Side-chain choices for an antibody Fv against an Actinomycetaceae DUF4913 domain-containing protein

A tryptophan on a target helix, right beside a leucine, gave this site its character: a hydrophobic patch where the antibody's VH loops met. Nearby lay a more polar stretch with exposed backbone, an aspartate and an arginine. All structures and binding outcomes here were predicted by computer, and none was measured.

Target sequence: MSNEEQTPDLYYPTVDVFVRSFLVRIYERALPKGRMTWCPQWWKHDEAVYRLQALWLAWEHMRVNDGPISSAQWLVSYADPIMTVLLDNDGPFKGCSVEGGHRDLRPHPDGELPCEVADPQAIAPRE

Starting Fv: VH: QVQLVQSGAEVKKPGASVKVSCKASGYGFGFDSYHWVRQAPGQGLEWMGRIFPGLSVKKYAPRLQDRVTMTRDTSTSTVYMELSSLRSEDTAVYYCARTPQLRVPGVKQELYWGQGTTVTVSS VL: DVVMTQSPLSLPVTLGQPASISCKSSQSLLDDYGENLLNWFQQRPGQSPRRLIYKASNRDSGVPDRFSGSGSGTDFTLKISRVEAEDVGVYYCMQDDATSWTFGQGTRLEIK

A model of the two together, with the target as the first chain:
């Protein structure tokens, strides 16, 4: 059977192009020290990668499927909440800045939130 | 760990169709692209197409676009390649490959291959 | 449509000597970061392909340092500084844009 219905190609072929070519240009603003920050090497932060991939997928989906109000809905429903979290000085980019660049997070030696195993047989006594 | 497990070998008659599956494990099924590559005996590698399962966006090699269909099942993290109107020259090993949709300076594109699926088309 | 052209297609080499394989693209492979979207693969007899080089010049994990890649834009080279017996196989260049791949025809490396 033919592929007669062409799914439109991605407008931004990768998430990094989306961020560089679009997202950061529309979020141009002052970043008050102590309240907001950004990491120029955002891809070094797993949470940022996940959030920005999700944001990019939403943009690509809504561009094709949601008609003329898609930009407003995308902005209000997805972009603003995600960017609020990312730009928070205590968020995923803590310790990074536009001026100083990327710095690894230091308050957590492992960087991961702990999770206890739900299986009672697997639960170990605490040390 | 990321693994790609493909369906088993197939023997088909000319004019039939074949559907090869590629089941992904690990995180990020909807964030990665999945490519299909084939190699006929004694021949080079031929790219067949790519599916991006997060949005079911597809691109096919022009030589195959009339005969190839790529689909996905998000509930099982599986991509499929179907080739119709089989000919003897479609006899090949068929590979799926997985790589992220992220390309930034100094970052290696992780690349994972399935084990390959032999498809034999004979009278 | 990107066309990838390798030369030579057959490369007999004396053990311990260097080898050089050329790959030419019909279009520039530079991305916006100034990096070349060009990979090199090795396929040993009876095995699946293995990536050797990514972004034209970076060795993949576990690849011996006798393999090196160079070039930019449309002209690329894979070099093996001293060919060993296990290097026998077919070598492919591949362009990798975000949506499609294109392989070169392959270069068969043989020990003469």
């Amino acid at each position: 059977m033919s592929n007669e219905e062409q799914t439109p190609d991605l407008y931004y072929p990768t998430v990094d192009v989306f961020v560089r070519s679009f997202l950061v240009r529309i979020y141009e603003r002052a970043l008050p020290k102590g309240r907001m920050t950004w990491c120029p090497q955002w891809w070094k932060h797993d949470e940022a990668v996940y959030r920005l991939q999700a944001l990019w997928l939403a943009w690509e989906h809504m561009r094709v499927n949601d008609g003329p109000i898609s930009s407003a809905q995308w902005l209000v429903s997805y972009a603003d909440p995600i960017m609020t979290v990312l730009l928070d000085n205590d968020g995923p980019f803590k310790g990074c800045s536009v001026e100083g660049g990327h710095r690894d997070l230091r308050p957590h030696p492992d960087g991961e939130l702990p999770c206890e195993v739900a299986d009672p047989q697997a639960i170990a006594p605490r040390e | 760990q990321v693994q790609l497990v493909q369906s088993g070998a197939e023997v088909k008659k000319p004019g039939a169709s074949v559907k090869v599956s590629c089941k992904a494990s690990g995180y990020g099924f909807g964030f990665d692209s999945y490519h299909w590559v084939r190699q006929a005996p004694g021949q080079g590698l031929e790219w067949m197409g790519r599916i991006f399962p997060g949005l079911s966006v597809k691109k096919y090699a022009p030589r195959l676009q009339d005969r190839v269909t790529m689909t996905r099942d998000t509930s099982t993290s599986t991509v499929y390649m179907e080739l119709s109107s089989l000919r003897s020259e479609d006899t090949a090993v068929y590979y799926c490959a997985r790589t992220p949709q992220l390309r930034v300076p100094g970052v290696k594109q992780e690349l994972y291959w399935g084990q390959g699926t032999t498809v034999t088309v004979s009278s | 449509d990107v066309v990838m052209t390798q030369s030579p297609l057959s490369l007999p080499v004396t053990l311990g000597q260097p080898a050089s394989i050329s790959c030419k693209s019909s279009q520039s492979l530079l991305d916006d970061y100034g990096e070349n979207l060009l990979n090199w693969f090795q396929q040993r007899p009876g095995q699946s392909p293995r990536r050797l080089i990514y972004k034209a010049s970076n060795r993949d994990s576990g690849v011996p340092d006798r393999f090196s890649g160079s070039g930019s834009g449309t002209d690329f080279t894979l070099k093996i500084s001293r060919v060993e017996a296990e290097d026998v196989g077919v070598y492919y260049c591949m362009q990798d844009d975000a949506t499609s791949w294109t392989f070169g025809q392959g270069t068969r490396l043989e020990i003469k």

Numbering runs sequentially along each chain, without an antibody scheme. Binder residues are marked VH or VL, and unmarked residues belong to the target. The starting Fv served as the first lead.

After VH Phe52→Leu, the binder was predicted to hold the target more loosely than the current lead. This CDR-H2 ring had rested against Leu10, Trp56 and Leu57. The leucine could not be placed reliably, but it may have been too small to span that patch.

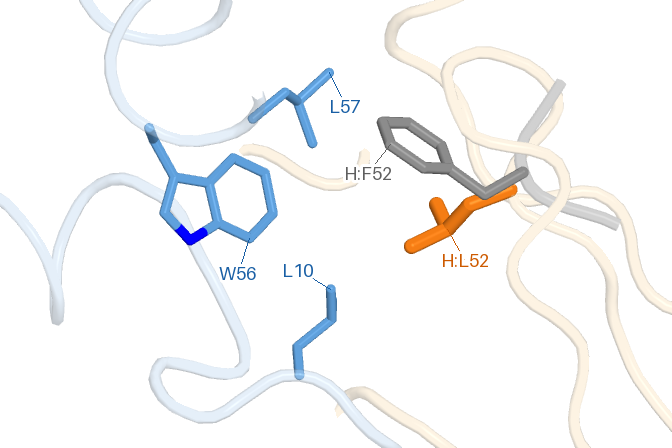
VH Phe52→Leu near Leu10, Trp56 and Leu57, with the old side chain gray, the new one orange and target residues blue. Here and below, any dashes link polar atoms that lie close in one sampled model; only those that persist from model to model count as bonds in the text.

Modeling suggested that, upon VH Phe31→Tyr in CDR-H1, the binder retained its affinity. The tyrosine gave up Tyr50 but still lay against Gln53 and Leu57, so the added hydroxyl seemed tolerable. The current lead stayed as it was.

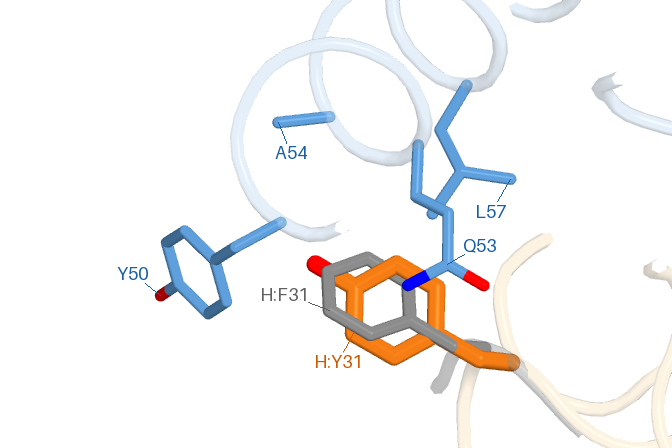
VH Phe31→Tyr beside Tyr50, Gln53 and Leu57.

For the design combining VH Phe31→Ile and VH Leu55→Phe, predicted binding deteriorated sharply. VH Phe31 had covered Tyr50, Gln53 and Leu57, while VH Leu55 in CDR-H2 nestled against Leu57, Glu60 and His61. No trustworthy pose emerged, and neither change could be blamed alone.

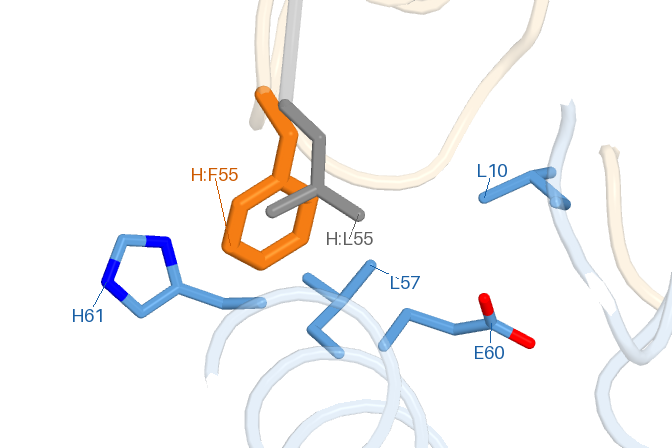
VH Leu55→Phe, laid onto the earlier design's pose, near Leu57, Glu60 and His61.

After VH Arg103→Ala in CDR-H3, the modelled grip was about as tight as the current lead's. Contact with Thr14 disappeared, but the residue's backbone still hydrogen-bonded to Asp16, suggesting that the long side chain contributed little. The change was not kept.

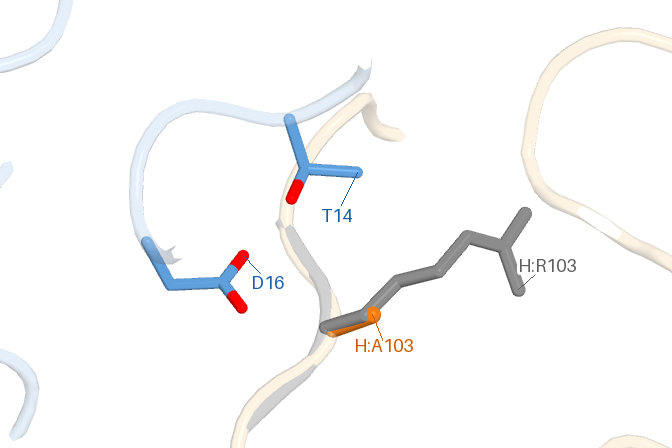
VH Arg103→Ala with Thr14 and Asp16.

Modeling indicated that, with VH Phe31→Thr and VH Val57→His, the binder lost affinity. The pair removed the ring lying against the target helix and put a larger, polar group where the CDR-H2 valine had touched Asp9 and Leu10. Either could have hurt, but the new pose was too uncertain to interpret.

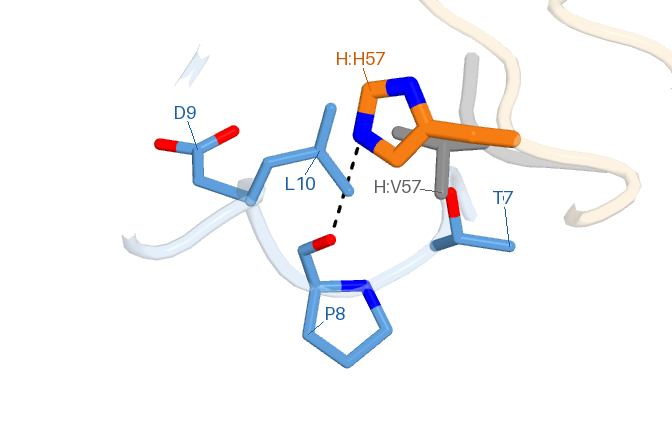
VH Val57→His near Pro8, Asp9 and Leu10.

For the design with VH Phe31→Tyr and VH Gly106→Asp, predicted binding improved, and it became the current lead. The tyrosine again met Gln53 and Leu57. Since it had been neutral alone, the gain probably came from the CDR-H3 aspartate or from the combination. Contacts did not explain it, as VH position 106 made no lasting contact with the target before or after.

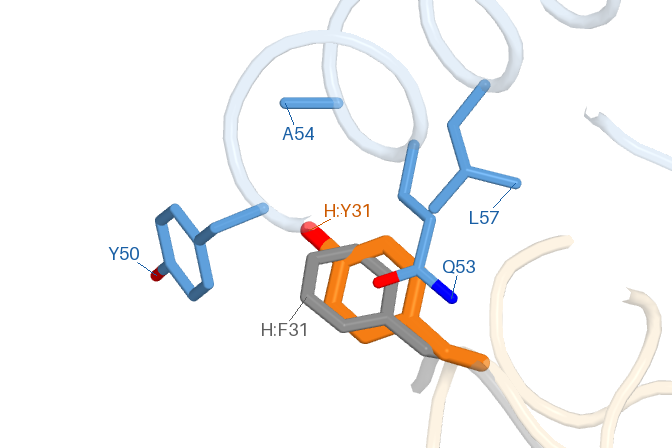
VH Phe31→Tyr among Tyr50, Gln53, Ala54 and Leu57.

After VH Tyr31→Phe and VL Tyr33→Asp, the binder was expected to hold on more loosely than the current lead. VH Phe31 regained Tyr50. In CDR-L1, the tyrosine had both leaned on Arg20 and hydrogen-bonded to it, whereas the aspartate formed a salt bridge. Elsewhere, VH Asp106 gained hydrogen bonds to Gln41 and Trp43, but VH Arg50 lost its salt bridge to Asp9 and VH Pro105 left Trp43. A charge pair may have been a poor substitute for a ring against arginine, though that change was never isolated.

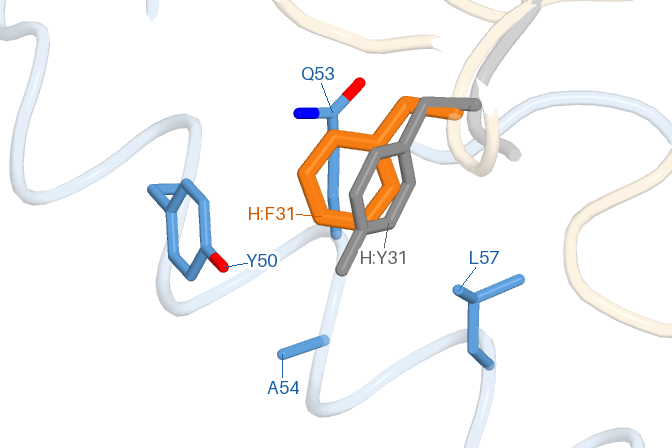
VH Tyr31→Phe beside Tyr50, Gln53 and Leu57.

Modeling suggested that affinity held steady upon VH Val104→Phe. The larger CDR-H3 side chain kept Asp16 and Trp43 and also reached Val15 and Trp42. However, VH Leu102 lost Val15 and Asp16, and VH Gln101 picked up Leu10 while losing its backbone hydrogen bond to Val15. Gains and losses apparently cancelled, and the valine stayed.

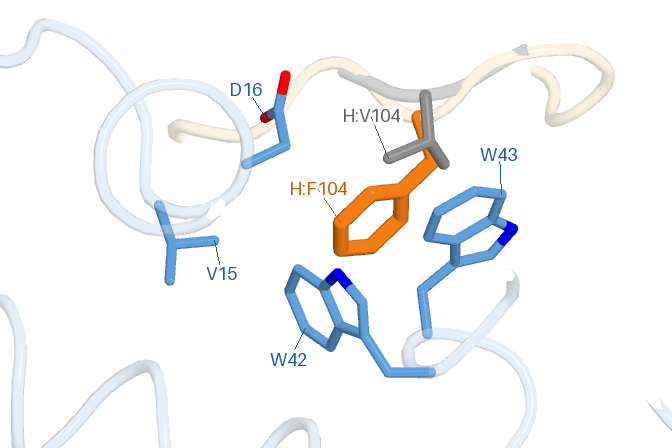
VH Val104→Phe with Val15, Asp16, Trp42 and Trp43.

For the VH Leu55→Gly design, computed binding fell steeply. Glycine has no side chain to lay against Leu57, Glu60 and His61, and it makes loops more flexible. Both effects were plausible, although there was no dependable pose to check them against.

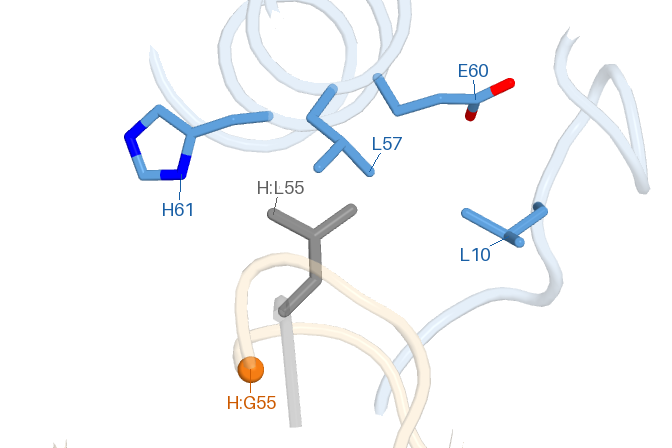
VH Leu55→Gly near Leu57, Glu60 and His61.

After VH Gln101→Ile, the predicted hold was looser than the current lead's. This CDR-H3 glutamine had hydrogen-bonded to the backbone of Pro13, paired its own backbone with that of Val15, and touched Trp56. Isoleucine kept only Trp56. VH Leu102 also lost Val15 and Asp16, and VH Arg103 lost its bond to Asp16, although VL Ala98 now reached Pro13. The polar amide probably helped keep the whole loop aligned with the target.

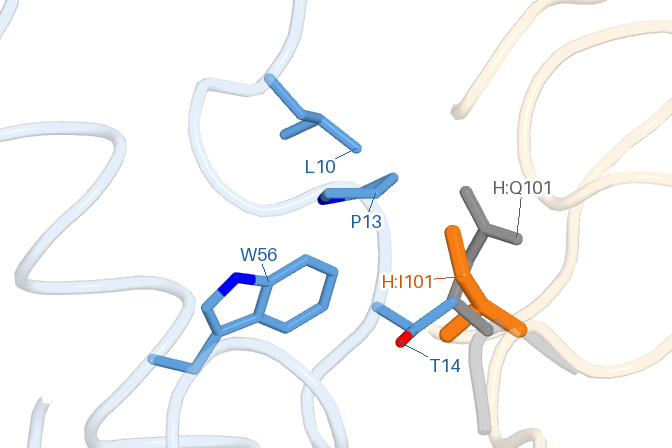
VH Gln101→Ile beside Pro13, Thr14 and Trp56.

Modeling suggested that, upon VL Trp101→Phe, the binder gained affinity, making this design the current lead. Neither ring at this CDR-L3 position steadily touched the target, but VH Tyr31 now reached Ala54 and VH Gln101 reached Thr14. The effect looked indirect, perhaps because a smaller ring let the VH loops settle differently.

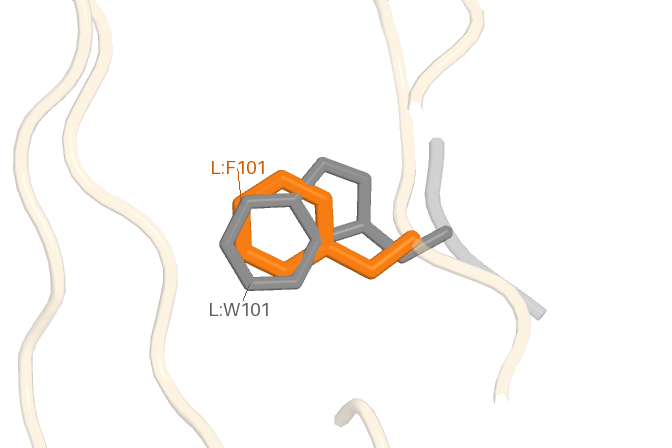
VL Trp101→Phe, with no target residue close enough to be drawn.

For the design with VH Tyr31→Phe and VH Phe52→Leu, binding was predicted to deteriorate. VH Phe31 added Tyr50, but VH Leu52 touched only Leu10, leaving Trp56 and Leu57. New polar links joined VH Asp106 to Lys44 and VL Tyr33 to Asp16, while VH Gln101 lost Thr14 and VH Pro105 lost Trp43. The leucine was the likelier cause, given its earlier result alone.

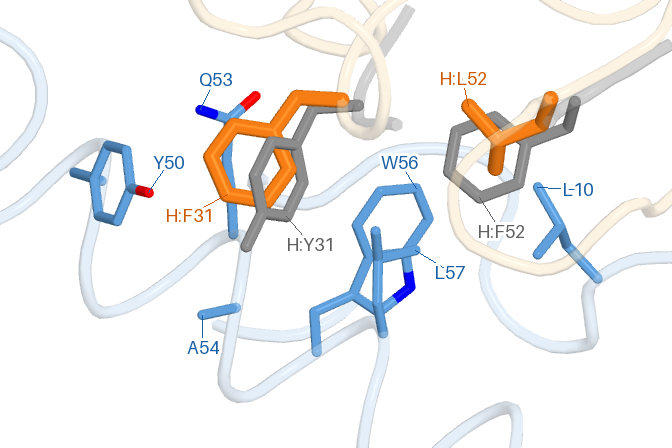
VH Tyr31→Phe and VH Phe52→Leu with Leu10, Tyr50, Trp56 and Leu57.

After VH Tyr31→Ile, the modelled binder held on less tightly than the current lead. The ring had covered Gln53, Ala54 and Leu57, whereas isoleucine only grazed Gln53 and Leu57, and VH Leu55 slipped off His61. In this pose, a short branched side chain seemed to lack the reach.

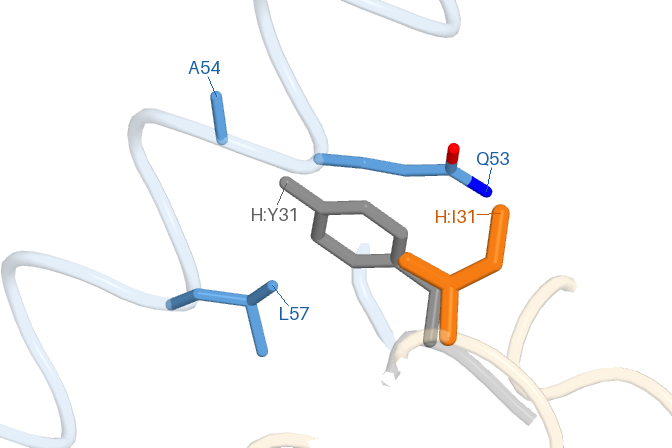
VH Tyr31→Ile near Gln53, Ala54 and Leu57.

Modeling indicated that VH Leu55→Arg with VH Val104→Thr cost a great deal of affinity. The arginine kept Glu60 and His61 but traded Leu57 for Leu10, and the salt bridge from VH Arg50 to Asp9 disappeared. The threonine preserved the valine's contacts. A charge in place of hydrophobic contact with Leu57 was the natural suspect, though the threonine's polarity could also have contributed.

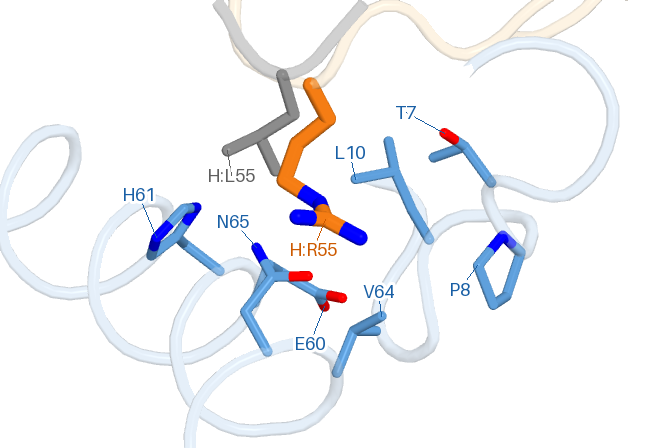
VH Leu55→Arg near Leu10, Glu60 and His61.

For the design with VH Tyr31→Arg and VH Val104→Ile, predicted binding was essentially unchanged, and the current lead stood. The pose shifted: the arginine found no stable partner, and the isoleucine met Val49 instead of Asp16 and Trp43. Among other rearrangements, VH Phe52 left Trp56, VH Leu102 reached Gln53, and VH Val57 and VH Gln101 reached Leu10. The new contacts may have offset the missing ring.

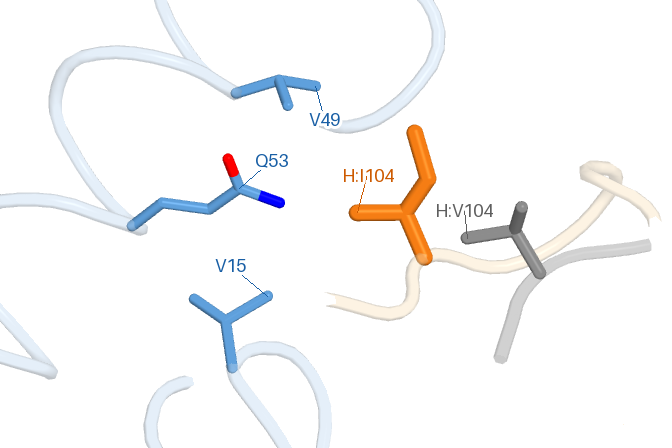
VH Val104→Ile near Val15, Val49 and Gln53, with the old binder laid onto the new pose.

After VH Val104→Pro, the binder was predicted to hold on more tightly than the current lead, and replaced it. Proline kept Trp43 and let go of Asp16. VH Leu102 exchanged Asp16 for Trp42 and Val49, and VL Tyr33 hydrogen-bonded to Asp16, while VH Tyr31 lost Ala54 and VH Gln101 lost Thr14. Proline restricts the backbone, which may have steered the nearby leucine toward better-matched hydrophobic partners.

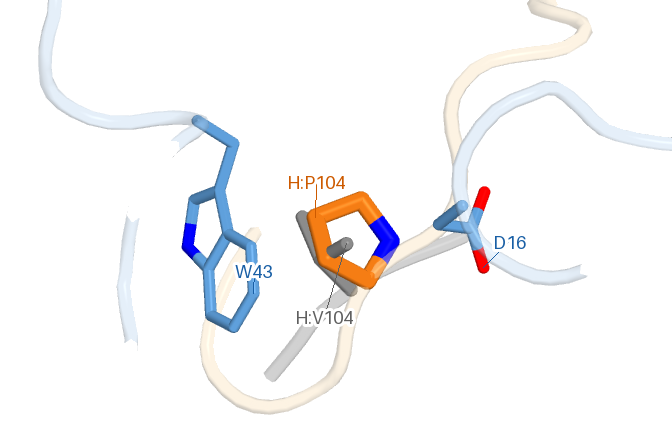
VH Val104→Pro with Asp16 and Trp43.

Modeling suggested that, upon VH Tyr31→Trp and VH Leu102→Tyr, the binder lost affinity. The tryptophan added Tyr50 and Ala54, and the tyrosine kept the leucine's partners while touching Trp43 and hydrogen-bonding to its backbone. Yet the pose shifted, and VL Tyr33 lost its bond to Asp16. The extra bulk may have bought local contact at the expense of overall fit.

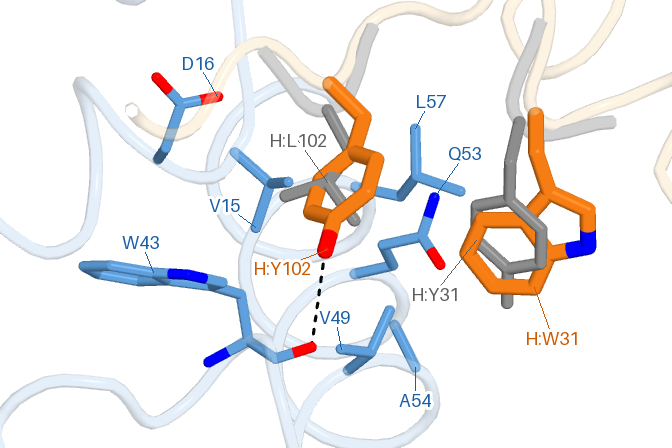
VH Leu102→Tyr and VH Tyr31→Trp with Val15, Trp43, Val49, Gln53 and Leu57.

The best design overall carried VH Phe31→Tyr, VH Val104→Pro, VH Gly106→Asp and VL Trp101→Phe. Its predicted binding was far better than the starting Fv's, with moderate confidence in the modelled interface.

Final Fv: VH: QVQLVQSGAEVKKPGASVKVSCKASGYGFGYDSYHWVRQAPGQGLEWMGRIFPGLSVKKYAPRLQDRVTMTRDTSTSTVYMELSSLRSEDTAVYYCARTPQLRPPDVKQELYWGQGTTVTVSS VL: DVVMTQSPLSLPVTLGQPASISCKSSQSLLDDYGENLLNWFQQRPGQSPRRLIYKASNRDSGVPDRFSGSGSGTDFTLKISRVEAEDVGVYYCMQDDATSFTFGQGTRLEIK

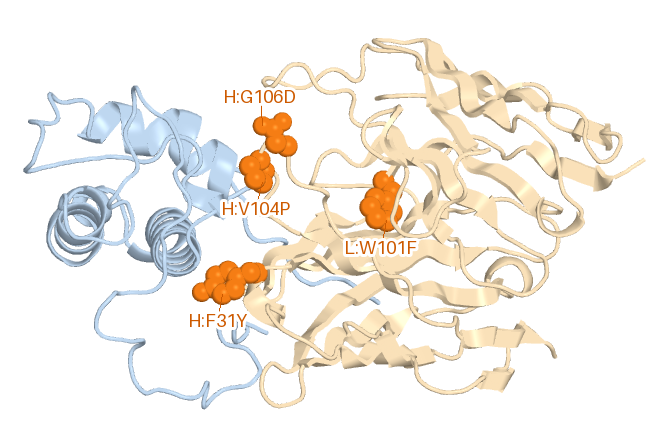
The whole final complex, with the target pale blue, the binder pale orange and side chains that differ from the start as orange spheres.

Taken together, the predictions favored hydrophobic cover around Trp56 and Leu57, supplied by VH Phe52, VH Leu55 and a tyrosine or phenylalanine at VH 31. Along the polar stretch, they favored VH Gln101 bonding to the backbone of Pro13 and Val15, the backbone of VH 103 bonding to Asp16, and probably VL Tyr33 against Arg20. Around Trp42 and Trp43, they preferred VH Leu102 with proline at VH 104. VL Phe101, and apparently VH Asp106, helped without steady target contact.

The changes to avoid, by these predictions, were leucine at VH 52, isoleucine at VH 31 or VH 101, and enlarging VH 31 and VH 102 together. Above all, every design that replaced VH Leu55, alone or alongside another change, fared far worse.